The target is a LuxR C-terminal-related transcriptional regulator from Henriciella, possibly a single domain of it: MIKQNDAGVLACENRSRLGRFQFLPSRTLSAGDFGLSAREAETLTFILQEIPLRDIAARMGVSMHTVDTFKRRLFEKLGVSTLAGAAAVAAAHLCGVTLQPAEEAEAA

The starting design is a 92-residue helical minibinder: SRLPYSEALRLVEEILREQERQLRRLFRRFYRLDDEELREIERRFEEYNRRAAEIILSAEDREKIQRRARELFARFIREVVREWDRAVARAQ

The site centers on a helical, alanine-rich stretch of the target, including A84, G85, A88, V89 and A92. Around it lie the target's hydrophobic strand residues F21, F23, V97 and L99, its acidic E50, and its loop at S81 and T82. The binder meets this surface with its first and third helices. All structures and binding effects described here are model predictions, not experimental findings. Each mutant is compared with the current lead, which at first is the starting design.

The first mutant, L11G, removes a leucine in the binder's first helix that rests against target L99. Think of it as a large downgrade to predicted binding. The mutant cannot be placed reliably on the target, so its contacts are unknown. Glycine offers no side chain to cover L99 and tends to loosen a helix, and either effect could be responsible.

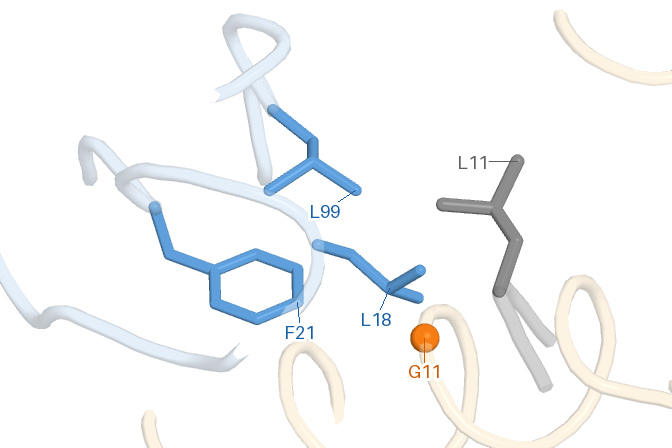
L11G laid onto the starting pose near target L18, F21 and L99, with the old side chain gray, the new residue orange and target residues blue. The close-ups each come from a single predicted structure, whose polar contacts are dashed; some don't hold up in repeat predictions, and the text doesn't count them.

R29M replaces a binder arginine that forms a salt bridge with target E50. The predicted call is that it greatly reduces binding. No dependable pose emerges. Methionine keeps a long, flexible chain but has no charge, which suggests that the pairing with E50 is what matters here.

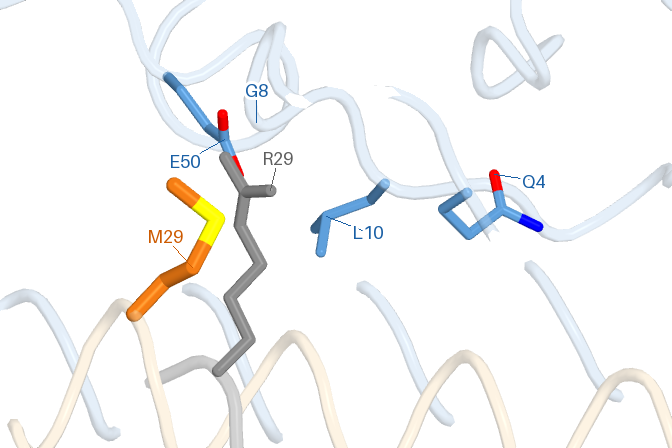
R29M with target Q4, G8, L10 and E50.

L26W puts tryptophan in place of a binder leucine that lies against target A92. This mutation is predicted to weaken binding. The mutant's position on the target is uncertain, but a plausible reading is that the alanine-lined surface sits too close to accommodate a broad, rigid indole ring.

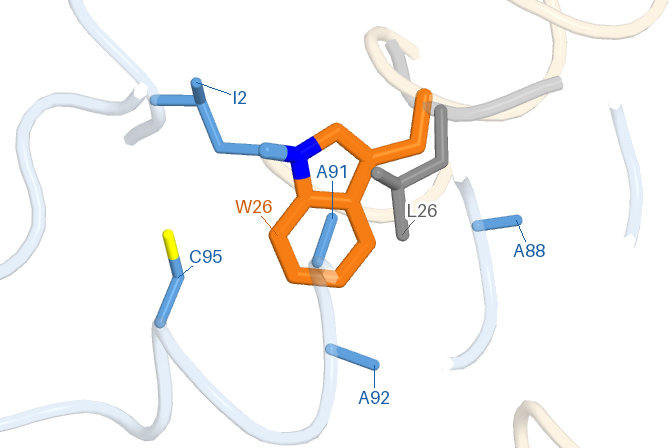
L26W with target I2, A88, A91, A92 and C95.

R62K, in the binder's third helix, exchanges an arginine that only grazes target L99 and P101 for lysine. Computed affinity declines steeply from the current lead, and the mutant finds no settled placement. The charge is preserved and the original contacts are faint, so they do not explain the result.

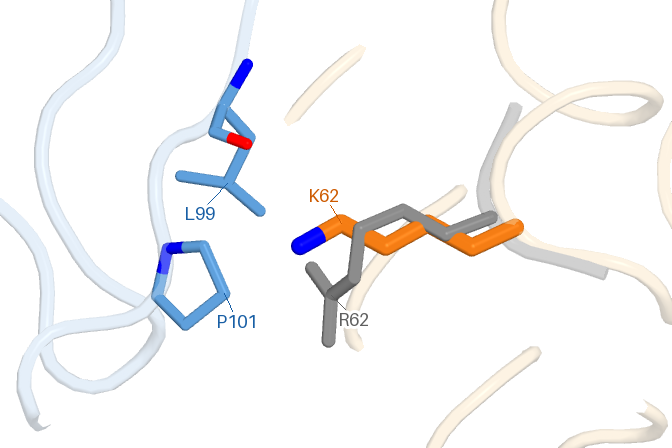
R62K laid onto the starting pose near target L99 and P101.

R78M alters another third-helix arginine, this one in marginal contact with target F34, L78 and V89. It amounts to a large downgrade in modelled binding. The pose is unresolved, and although methionine might seem suited to such hydrophobic neighbors, the contacts give no clear reason for the loss.

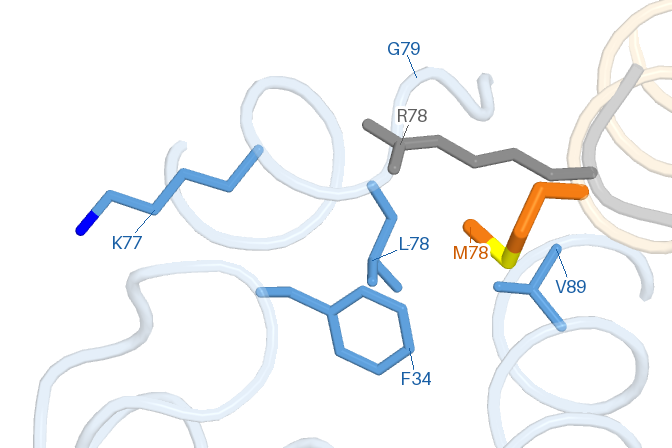
R78M laid onto the starting pose near target F34, L78 and V89.

Y31F removes the hydroxyl from a binder tyrosine that covers target A84 and G85 and hydrogen-bonds to the backbone of G85. The prediction is reduced binding, with no trustworthy pose. Since the ring is retained, the missing hydrogen bond is the likely cause. A glycine leaves the target's backbone accessible, and tyrosine can both cover that spot and bond to it.

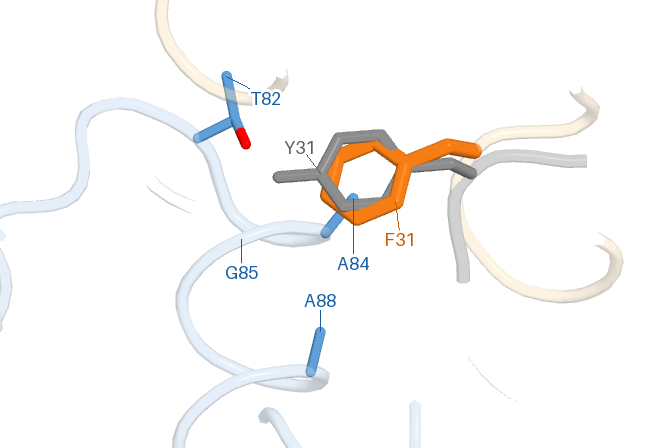
Y31F laid onto the starting pose near target T82, A84, G85 and A88.

D85Q changes a binder aspartate that hydrogen-bonds to target S81 and T82, including the backbone of S81, and leans on T82. It sharply weakens predicted binding. The mutant's contacts cannot be established. A short carboxylate is well suited to accepting bonds from neighboring hydroxyls and backbone amides, and the longer, neutral glutamine probably cannot reproduce that arrangement.

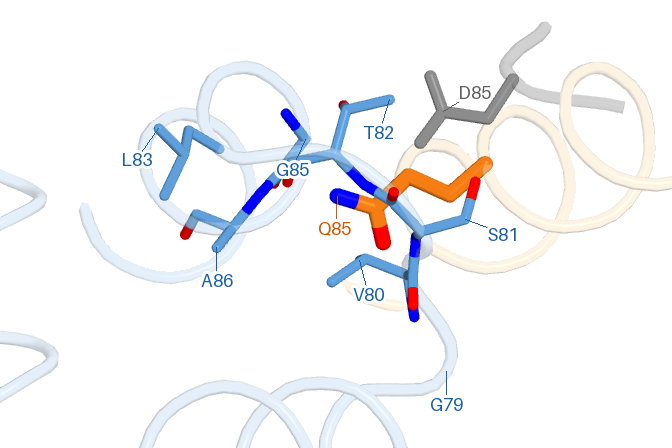
D85Q laid onto the starting pose near target V80, S81 and T82.

R70L substitutes leucine for a third-helix arginine of the binder that lies over target G96. Expected affinity falls below that of the current lead, and the placement is again uncertain. Leucine has no polar group to offer the exposed backbone around this glycine, which may make it a poor match.

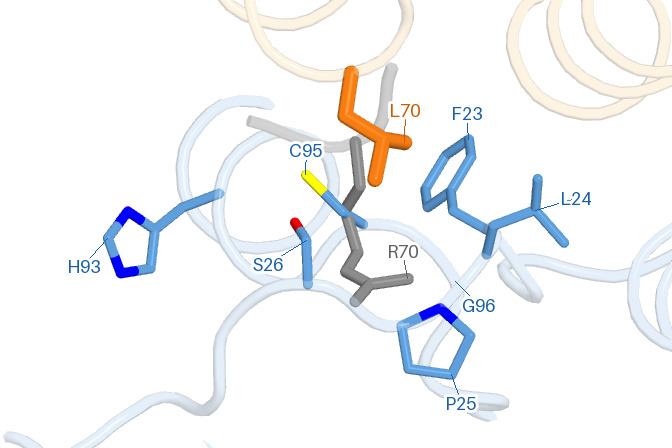
R70L with target F23, H93, C95 and G96.

R70H replaces the same arginine over target G96 with histidine. Think of this one as a large upgrade to predicted binding. H70 keeps the contact with G96, settles against target H93 and hydrogen-bonds to that residue's backbone, although binder D85 loses a hydrogen bond to target S81. A compact polar ring appears to provide both close fit and a backbone bond, a combination that arginine does not achieve and leucine cannot offer. R70H is carried forward as the current lead.

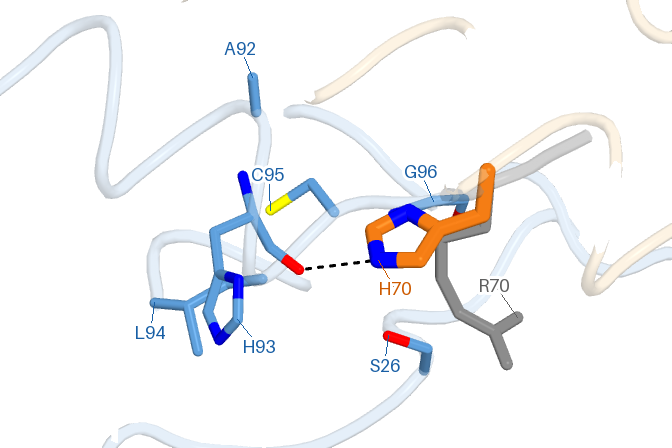
R70H with target A92, H93, C95 and G96.

L26I rearranges the branching of a binder leucine that, in this lead, only brushes target L10, A88, A91 and A92. The predicted call is enhanced binding. I26 sits firmly on all three alanines and the pose shifts: binder Q22 gains contact with target C95 and binder Q66 with target L99, while binder F30 leaves target A88. Isoleucine branches nearer the backbone, which probably fits this shallow surface better than leucine or the much larger tryptophan. The mutant becomes the current lead.

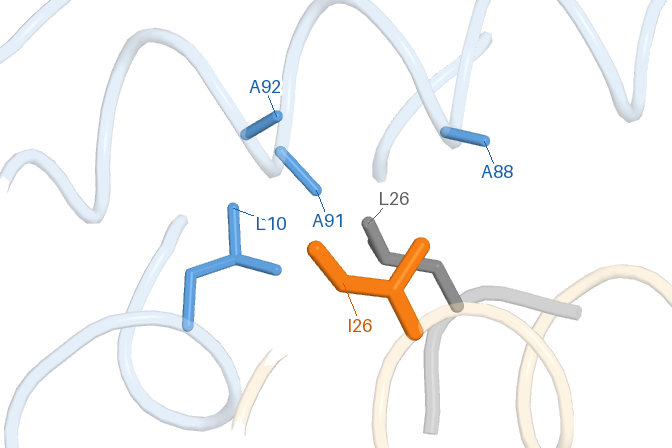
L26I with target L10, A88, A91 and A92.

R10E reverses the charge of a first-helix binder residue that has no persistent contact with the target. It has essentially no effect on predicted binding. E10 makes only a glancing contact with target R20, apparently too slight for the opposite charges to count. The lead keeps R10.

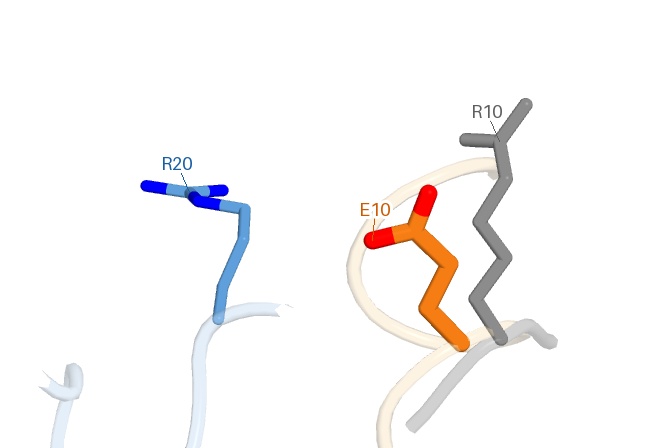
R10E with target R20.

Q66I replaces a binder glutamine that rests on target T98 and L99 and hydrogen-bonds to the backbone of L99. Computed affinity shows no real departure from the current lead. I66 gives up those contacts and meets target V97 instead, so the new hydrophobic contact may roughly repay what is lost. Q66 is retained.

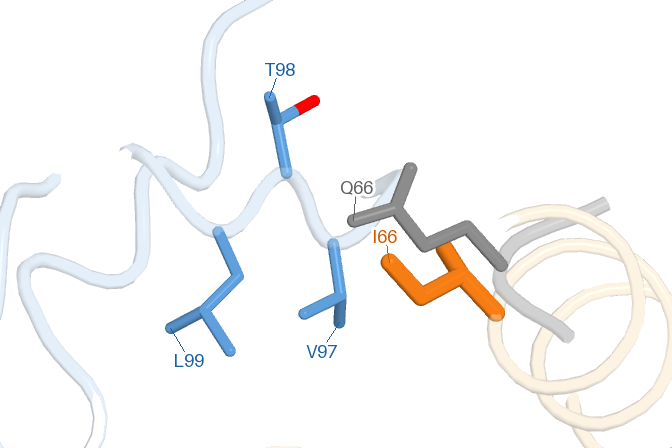
Q66I with target V97, T98 and L99.

The next mutant combines S1H, E14Q and E18W. Binder S1 has no lasting target contact, E14 lies against target L18, and E18 just reaches target N14. Together they are a large downgrade to predicted binding. The pose shifts, H1 stays clear of the target, Q14 loses L18 and only skims target F21 and F23, and W18 lies on target F23, C95 and V97. The lost contact at binder position 14 may contribute, but no single mutation can be blamed, and the lead is unchanged.

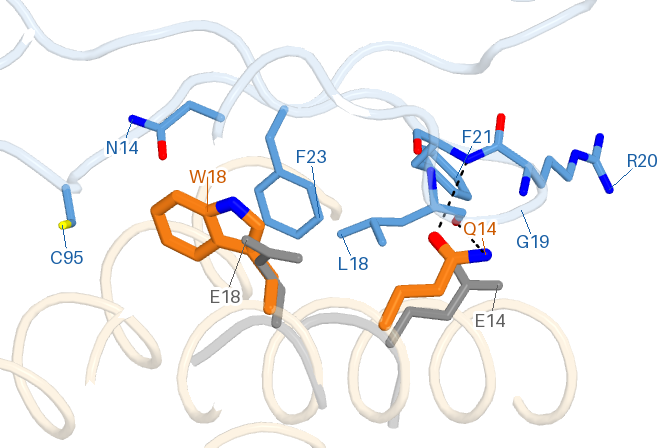
E18W and E14Q with target N14, L18, F21, F23 and C95.

Another mutant combines E13R, E18W and A74K. Neither binder E13 nor A74 steadily touches the target, and E18 again just reaches target N14. The prediction for this set is enhanced binding. R13 makes no steady contact, W18 covers target F23, C95 and V97, and K74 extends along target A92 and H93. Binder H70 adds a hydrogen bond to the backbone of target A92 and a contact with C95, and binder I77 gains target A88.

An indole suits that hydrophobic patch, and lysine's methylene chain can span a gap that alanine cannot. Yet W18 makes the same contacts in the preceding mutant, so these contacts alone do not ensure a gain, and the credit belongs to the set. All three mutations enter the current lead.

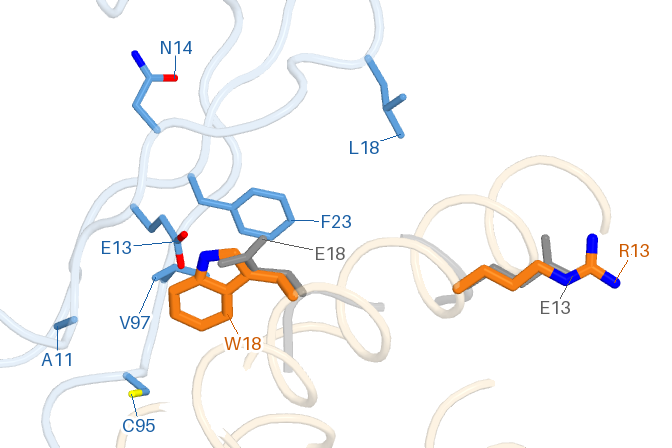
E18W and E13R with target N14, L18, F23, C95 and V97.

R78A shortens the binder arginine that now lightly touches target L78 and V89. It leaves predicted binding about the same. A78 retains a faint contact with V89, and binder V81 gains contact with that valine, while binder I26 loses target A92 and binder R82 loses its hydrogen bond to the backbone of target G79. Arginine thus seems dispensable in this lead. The earlier R78M was made in a different background, and the contacts do not reconcile the two results. The lead keeps R78.

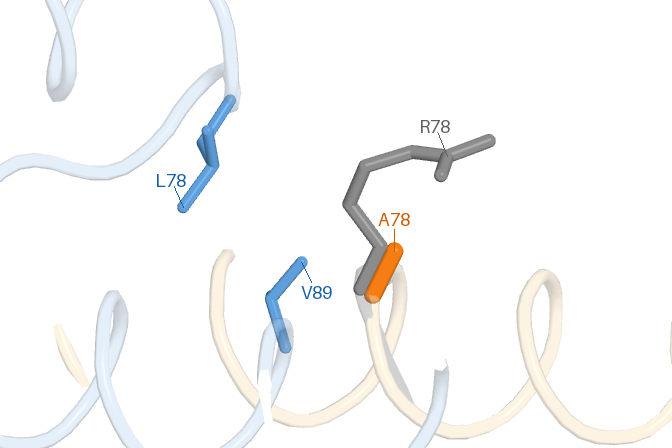
R78A with target L78 and V89.

I26K places lysine where the binder's isoleucine sits on target A88, A91 and A92. Modelled affinity drops far below the current lead. K26 leaves those alanines and only grazes target L48 and A87, and the pose shifts. Binder F30 loses target L48, binder Y31 no longer rests on target G85, and binder R32 loses its salt bridge with target E50. A charge with no partner on this nonpolar patch probably dislodges the neighboring residues as well. I26 stays.

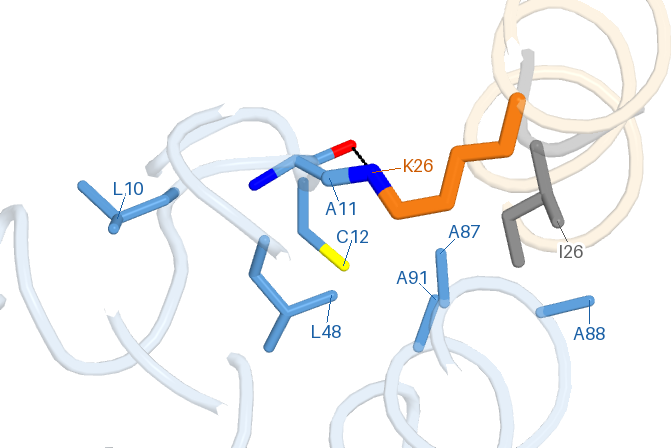
I26K with target L48, A87, A88 and A91.

The best design overall carries E13R, E18W, L26I, R70H and A74K, and is predicted to bind far better than the start, with a confidently modelled interface: SRLPYSEALRLVREILRWQERQLRRIFRRFYRLDDEELREIERRFEEYNRRAAEIILSAEDREKIQRRAHELFKRFIREVVREWDRAVARAQ

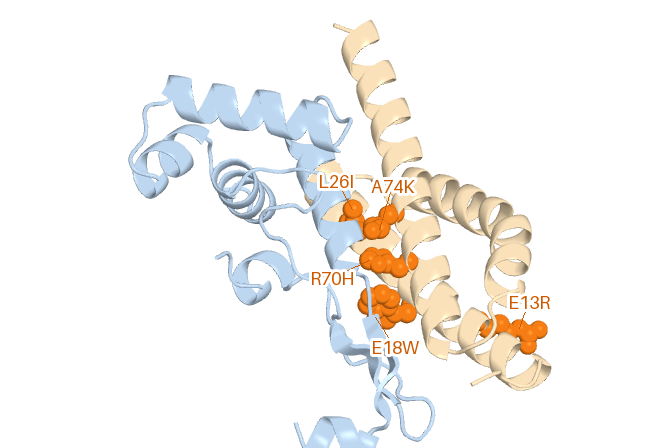
The final complex, with the target pale blue, the binder pale orange and the side chains that differ from the start shown as orange spheres.

For this target, the predictions favor a close nonpolar fit over the alanine-rich helix, bordered by well-placed polar groups. Binder position 26 does best with a compact, branched hydrophobe, isoleucine, on target A88, A91 and A92, with binder F30 and I77 covering the surface nearby. Position 70 favors histidine, whose ring in the final model bonds to target R27 and to the backbone of A92, H93 and G96. Position 11 favors keeping leucine against target L99. Binder W18 on target F23, C95 and V97 and binder K74 on target A92 and H93 extend the interface, though they are supported only as a set with R13.

The favored polar anchors on the binder are arginine at 29 for target E50, joined by R32, tyrosine at 31 for the backbone of target G85, and aspartate at 85 for target T82. Binder position 10 tolerates glutamate, 66 isoleucine and 78 alanine. The predictions argue against tryptophan or lysine at 26, leucine at 70, glycine at 11, and removing the charge or hydroxyl from the anchors. They also disfavor the combination of S1H, E14Q and E18W and, in the starting design, R62K and R78M, a reminder that even a lightly touching residue is not always safe to change.